Designing a minibinder for a bacterial carbohydrate-binding protein

This site on a bacterial carbohydrate-binding protein poses a mixed chemical problem. Its strands present backbone groups and charged or polar side chains among a few hydrophobic ones, and a binder must compensate for the water it strips from them.

Target sequence: MRKTIIAPSAPTHDQPDVQWLNVPDIAHIAITSEAPDYPIENVFALTATSGWRAATSGPQILNLTFDQPQDLKCIWLKFIETEHQRTQEFLLSYSKDQGQIFHELVRQQWNFNPQNATQEIENIQVDLTAVTTLQLVITPDMSNSPLTASLCEWRMA

Starting minibinder, 82 residues: MEVRIRVFDGNTTDEDDLLFEFTAEADDAGRLRGMSDVIEDAYRDYLRRVGRRPSPETHRAEILPPAGTPYYTNINAAPEPQ

Here is the predicted structure of the unmutated complex.
């Protein structure tokens, strides 16, 4: 059989118009849980990974605090679910005062379906100055199944 | 509270792709009881009215309270048999 290996389509994290912050170098994160094979560091990688997964069911909090305040124009989120039908919700919020007051940016649920809805990609355009903290609250399934929350990519610029 | 719900043709919020709007009663967070079913039923009713068939693609919906944070979701309407 003749076979040709072709280059894949450009990955979404290689988009030429965006210079992503190196988040691990400039921030720390506090999380409610992580599964051993799915550590939170994976969501900040600029290469393909298996992402982050919670170790426990129920809502999860991912609290990212910058070492110095940041100005942000874009926040990128990617979620992948290929095995289960579920409705996952996220609430993205920011703080300018180290988490004393949060302001909501986006609340969104996504109905994943292995047959035809396996990815959620959000490129959220913002115009924020002096952000000290970004927070994600992720509800793993609005139907209260034992599924755990997941996140594949979290980038910002 | 009463929210405005806008349903788009495909995974987009471009105004040129808006299919229809309707209103519904939602809780204080902007959620409807059975939100996906409510929006899917409205989508299928709209398609019947305009004489179109459902698409298998994901459609985005925007839920707008009178004040506060917009809420987004999708619907995964599969084509119905005729």
């Amino acid at each position: 059989m003749r076979k040709t290996i072709i280059a894949p389509s450009a990955p979404t994290h290689d988009q030429p118009d965006v210079q992503w912050l190196n988040v691990p170098d400039i921030a720390h994160i506090a999380i409610t849980s992580e599964a051993p094979d799915y550590p939170i560091e994976n969501v900040f990688a600029l290469t393909a990974t298996s992402g982050w997964r919670a170790a426990t069911s129920g809502p999860q909090i991912l609290n990212l605090t910058f070492d110095q305040p940041q100005d942000l124009k874009c926040i990128w989120l990617k979620f992948i679910e290929t095995e289960h039908q579920r409705t996952q919700e996220f609430l993205l919020s920011y703080s300018k005062d180290q988490g004393q007051i949060f302001h909501e940016l986006v609340r969104q649920q996504w109905n994943f379906n292995p047959q035809n809805a396996t990815q959620e990609i959000e490129n959220i355009q913002v115009d924020l100055t002096a952000v000290t903290t970004l927070q994600l609250v992720i509800t793993p399934d609005m139907s209260n199944s034992p599924l755990t929350a997941s996140l594949c990519e979290w980038r910002m610029a | 509270m009463e929210v405005r719900i806008r349903v788009f043709d495909g995974n987009t919020t471009d105004e040129d792709d808006l299919l229809f709007e309707f209103t519904a009663e939602a809780d204080d967070a902007g959620r409807l009881r059975g939100m996906s079913d409510v929006i899917e039923d409205a989508y299928r009713d709209y398609l019947r009215r305009v004489g179109r068939r459902p698409s298998p693609e994901t459609h985005r919906a925007e839920i707008l309270p009178p004040a506060g944070t917009p809420y987004y979701t999708n619907i995964n309407a599969a084509p119905e048999p005729q």

All structures here, and all judgments of whether binding rises, falls or holds, are computed rather than measured.

Problem: S36T adds a methyl group in the binder's first helix, where Ser36 hydrogen-bonds to target Asn111. Which is predicted to bind more tightly, the variant or the starting design?

Solution: The variant, which becomes the best design so far. Thr36 keeps the hydrogen bond, rests against Asn111 and also bonds to target Gln109. The branched side chain probably seats the hydroxyl better, outweighing contacts lost elsewhere.

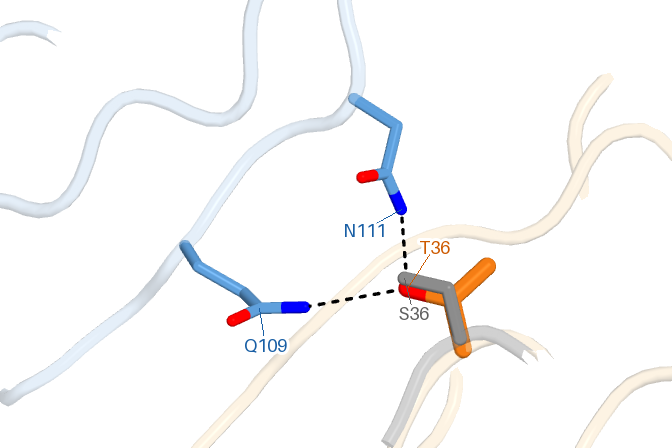
S36T beside target Gln109 and Asn111, with the old side chain gray, the new one orange and target residues blue. Each close-up shows one of several predicted models, with close polar atoms joined by dashes; the text counts only contacts that most of the models share.

Problem: Arg60, in the binder's third strand, hydrogen-bonds to target Gln108, lies against Trp110 and forms a salt bridge with Glu122. Does R60L strengthen the modelled grip?

Solution: No, predicted binding is far weaker than in the best design so far, so Arg60 stays. Leucine trades all those interactions for contact with target Lys3. A hydrocarbon side chain seems ill suited to this partly polar patch.

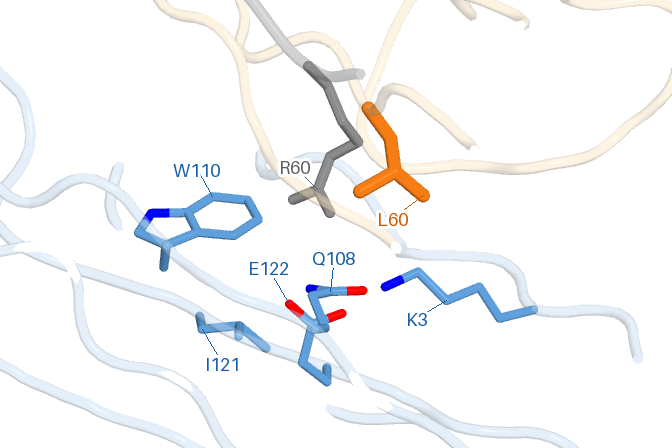
R60L with target Lys3, Gln108, Trp110 and Glu122.

Problem: Thr73, in the binder's fourth strand, touches and hydrogen-bonds to target Gln109. Is T73W expected to at least match the best design so far?

Solution: No, it falls far short and is dropped. Tryptophan contacts target Gln109 and Asn111 without that hydrogen bond, and binder Thr36 loses its bonds to both. The large ring likely crowds this polar network.

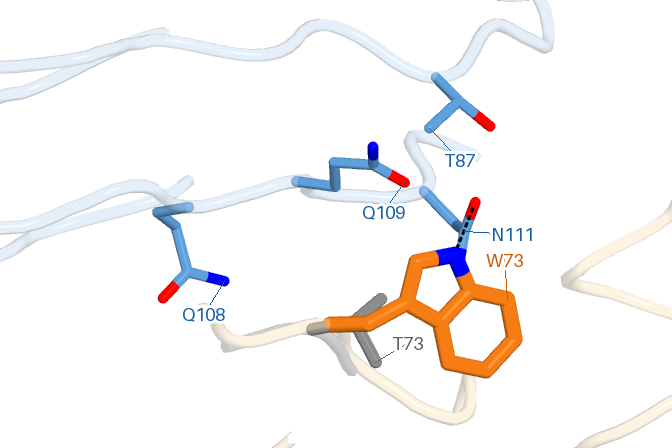
T73W with target Thr87, Gln108, Gln109 and Asn111.

Problem: Tyr71, in the same binder strand, hydrogen-bonds to target Glu89 and nestles against Glu89, Arg107 and Gln109. Does predicted binding go down after Y71A?

Solution: Yes, steeply, so tyrosine stays. Alanine only grazes Arg107, and binder Arg31 loses its salt bridge to Glu89. The ring appears both to fill space and to support neighbouring contacts.

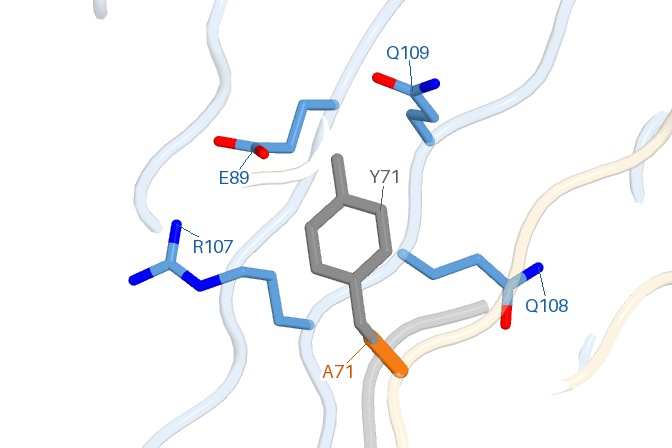
Y71A with target Glu89, Arg107, Gln108 and Gln109.

Problem: Pro70, in the binder loop just before that strand, only brushes target Arg107. Does P70E leave computed binding unchanged?

Solution: No, it drops sharply, and proline is kept. Glutamate makes only faint contact with target Leu105, Val106 and Arg107, while contacts elsewhere come and go. Direct contacts hardly explain the loss; proline's rigidity may help position the strand.

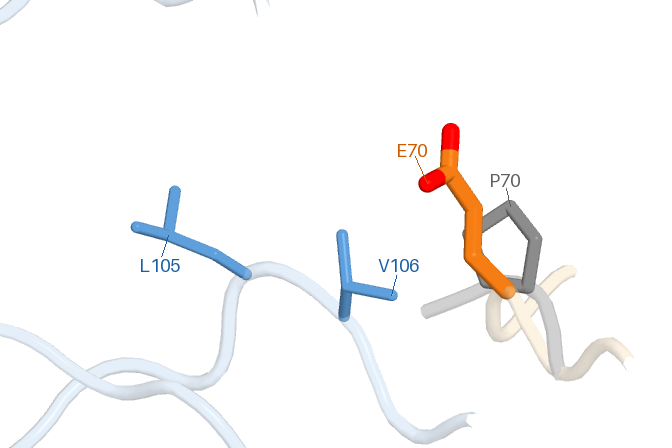
P70E with target Leu105 and Val106.

Problem: Tyr72, in the binder's fourth strand, pairs its backbone with those of target Arg107 and Gln109 and leans on Gln108. Which is modelled to bind more tightly, Y72L or the best design so far?

Solution: The best design so far, which stands. Leucine preserves those contacts, so the reason is unclear. The ring may help indirectly, since without it binder Arg60 loses its hydrogen bond to Gln108, among other shifts.

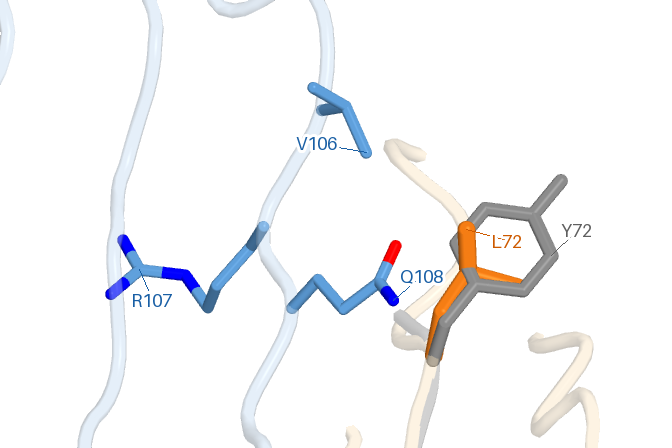
Y72L with target Val106, Arg107 and Gln108.

Problem: Asn74, further along that binder strand, sits against target Trp110 and Asn111 and hydrogen-bonds with Asn111 through backbone and side chain. Does N74D strengthen the predicted hold?

Solution: No, it fares far worse and is discarded. No reliable bound structure emerges, so new contacts cannot be read. Aspartate's side chain cannot donate a hydrogen bond and brings a charge, either of which could spoil the fit.

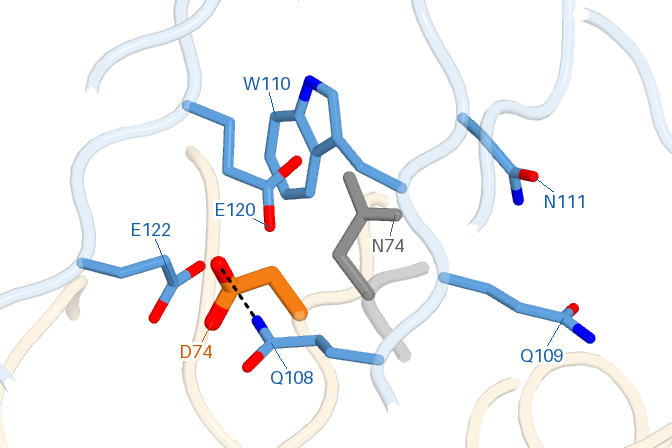
N74D with target Trp110, Asn111, Glu120 and Glu122.

Problem: R60Q puts a neutral amide where binder Arg60 meets target Gln108, Trp110 and Glu122. Is the variant predicted to be at least as good as the best design so far?

Solution: Yes, it roughly matches it, though Arg60 is retained. Glutamine only skims those residues, while binder Met35, Thr58 and Thr69 gain contacts. The salt bridge thus seems dispensable, and leucine's problem may have been its shape or lack of polarity.

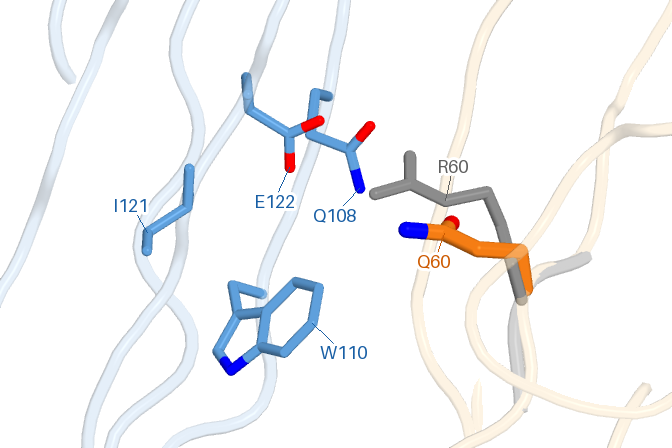
R60Q with target Gln108, Trp110, Ile121 and Glu122.

Problem: Y71D places a short acid where binder Tyr71 meets target Glu89, Arg107 and Gln109. Does modelled binding fall at this step?

Solution: Yes, by a wide margin, so Tyr71 remains. The variant cannot be placed on the target with confidence. Aspartate lacks the ring's surface and may also repel Glu89.

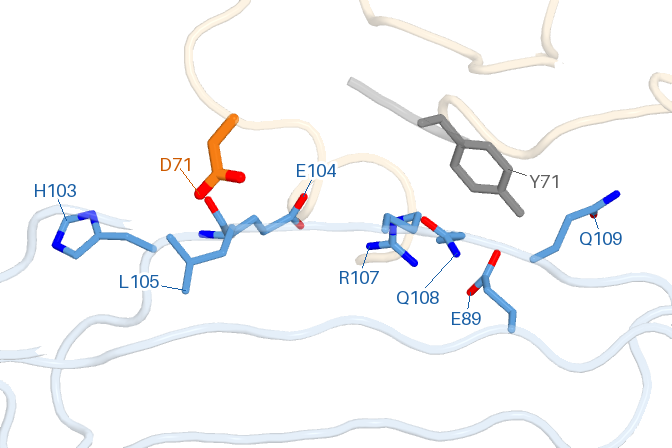
Y71D, overlaid on the earlier design's pose, with target Glu89, Arg107 and Gln109.

Problem: In the best design so far, binder loop residue Thr69 lightly touches target Glu104, Leu105 and Arg107. Does T69N leave predicted binding unchanged?

Solution: Yes, essentially, and the replacement is not adopted. Asparagine just reaches Glu104, and binder Thr36 loses its bond to target Gln109. So loosely engaged a position probably accepts either small polar residue.

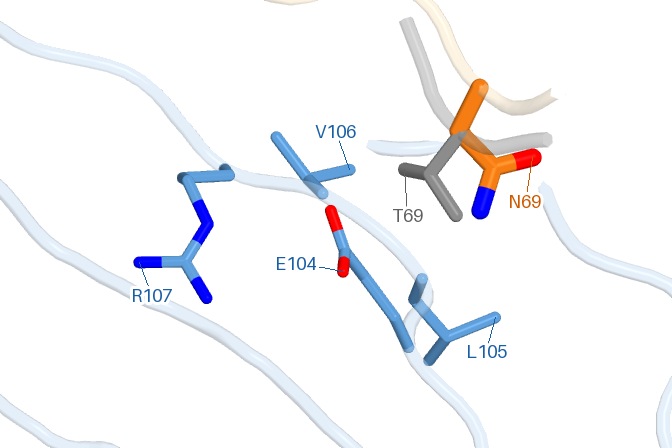
T69N with target Glu104, Leu105, Val106 and Arg107.

Problem: R60G removes the binder side chain that reaches target Gln108, Trp110 and Glu122. Which is expected to bind more tightly, this variant or the best design so far?

Solution: The best design so far, by a long way, and it stays. The variant's binding geometry is uncertain. Unlike glutamine, glycine offers no polar side chain, and its flexibility may destabilize the strand.

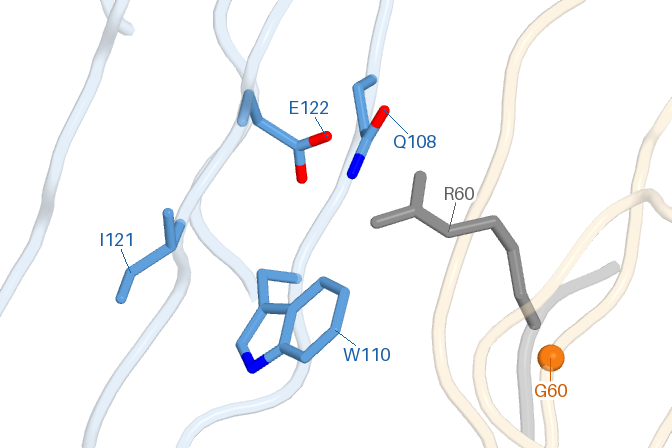
R60G with target Gln108, Trp110, Ile121 and Glu122.

Problem: Y71H offers a smaller ring where binder Tyr71 bonds to target Glu89 and contacts Arg107 and Gln109. Does it strengthen computed binding?

Solution: No, it weakens it greatly and is set aside. Histidine keeps only the Arg107 contact, and binder Thr36 and Thr73 lose hydrogen bonds to the Gln109 side chain. Aromaticity alone seems insufficient without tyrosine's reach and hydroxyl.

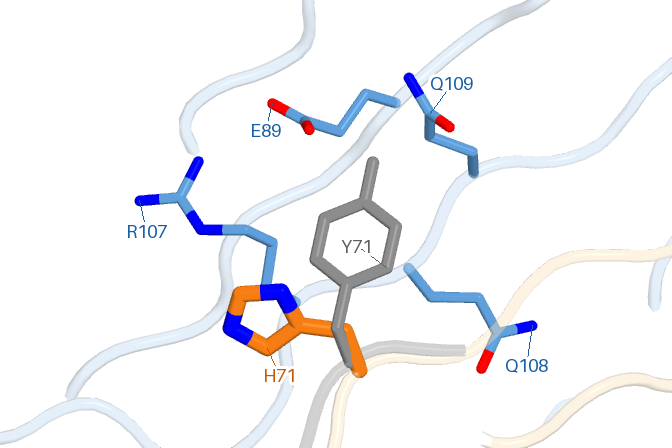
Y71H with target Glu89, Arg107, Gln108 and Gln109.

Problem: Binder loop residue Arg31 forms a salt bridge with target Glu89 and touches Met142, but lies near the like charge of Arg107. Is R31L predicted to clear the bar set by the best design so far?

Solution: No, it falls far below, so arginine stays. Leucine makes no lasting target contact, and binder Tyr71 no longer rests against Glu89. Arginine's interactions apparently outweigh any repulsion.

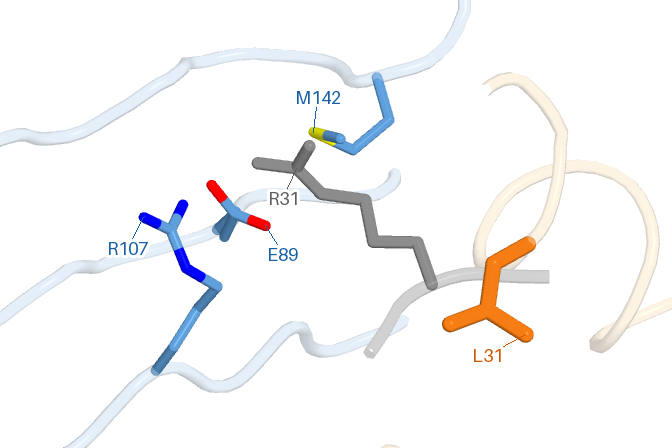
R31L with target Glu89, Arg107 and Met142.

Problem: N74F introduces a hydrophobic ring where binder Asn74 touches target Trp110 and hydrogen-bonds with Asn111. Does expected binding decline?

Solution: Yes, severely, and Asn74 is kept. The modelled complex is too uncertain to interpret. Although Trp110 offers an aromatic neighbour, phenylalanine probably lacks room and cannot replace the amide's hydrogen bonds.

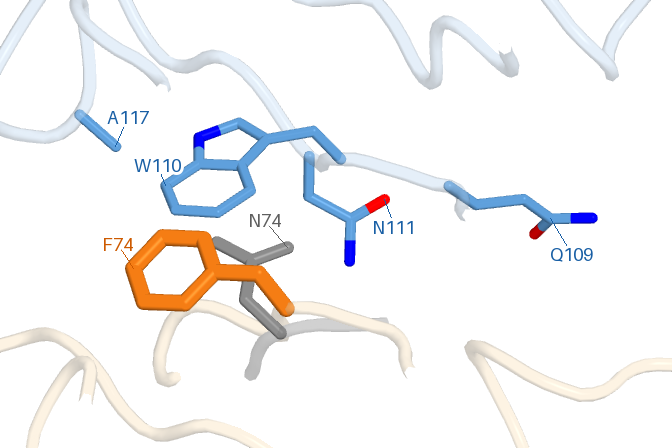
N74F with target Gln109, Trp110, Asn111 and Ala117.

Problem: Asn76, in the loop after the binder's fourth strand, makes glancing contact with target Asn111 and Ala117. Does N76D leave modelled binding where it is?

Solution: No, predicted binding rises, and N76D joins S36T in the best design so far. Aspartate merely grazes target Asn116, but binder Thr69 now hydrogen-bonds to target Glu104, binder Pro70 pairs backbones with target Arg107, and binder Tyr72 meets target Val106. The benefit may be indirect, through better seating of the strand.

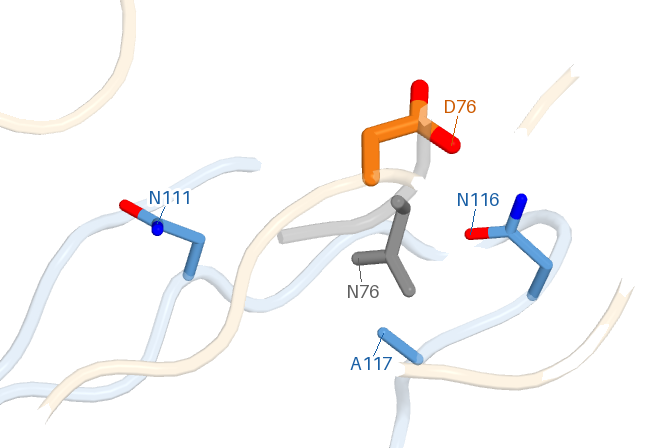
N76D with target Asn111, Asn116 and Ala117.

Problem: With Asp76 in place, binder Asn74 still contacts target Trp110 and bonds with Asn111. Which is predicted to bind more tightly, this design or its N74D variant?

Solution: The design with Asn74, by far, so it stands. The variant again has no dependable bound arrangement, suggesting that the neutral amide matters in both backgrounds.

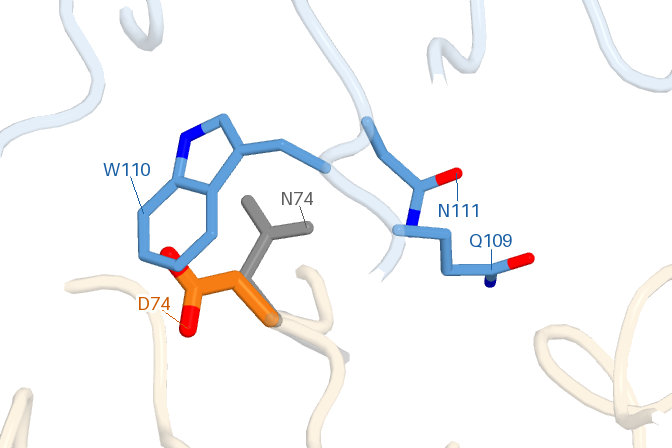
N74D, overlaid on the earlier design's pose, with target Gln109, Trp110 and Asn111.

The best design overall carries S36T and N76D. It is predicted to bind better than the start, with a confidently modelled interface.

Final sequence: MEVRIRVFDGNTTDEDDLLFEFTAEADDAGRLRGMTDVIEDAYRDYLRRVGRRPSPETHRAEILPPAGTPYYTNIDAAPEPQ

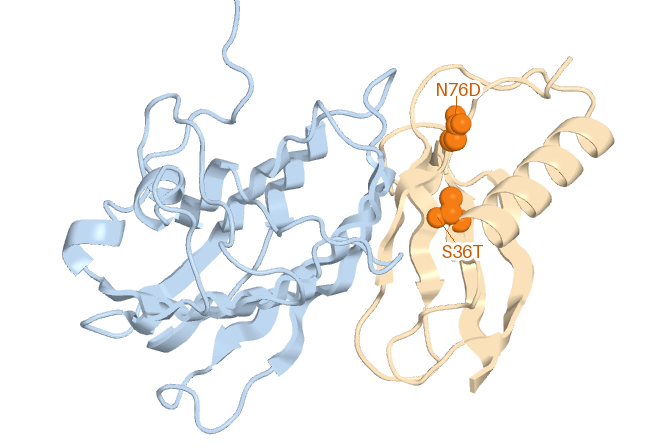
The final complex, with the target pale blue, the binder pale orange and side chains that differ from the start as orange spheres.

The predictions favor a binder strand that pairs with the target backbone at Arg107 and Gln109. Along it, they favor tyrosine at 71 to reach target Glu89, tyrosine at 72, a small hydroxyl-bearing residue at 73 and a neutral amide at 74 against target Trp110 and Asn111, with proline leading in at 70.

Around that strand, the binder does best in these models with Arg31 facing target Glu89, Thr36 bridging target Gln109 and Asn111, and aspartate at 76. Position 60 accepts arginine or glutamine, and 69 accepts threonine or asparagine. The predictions argue against shrinking Tyr71, putting bulky rings at 73 or 74, placing acids at 70, 71 or 74, and removing the polar side chains at 31 or 60.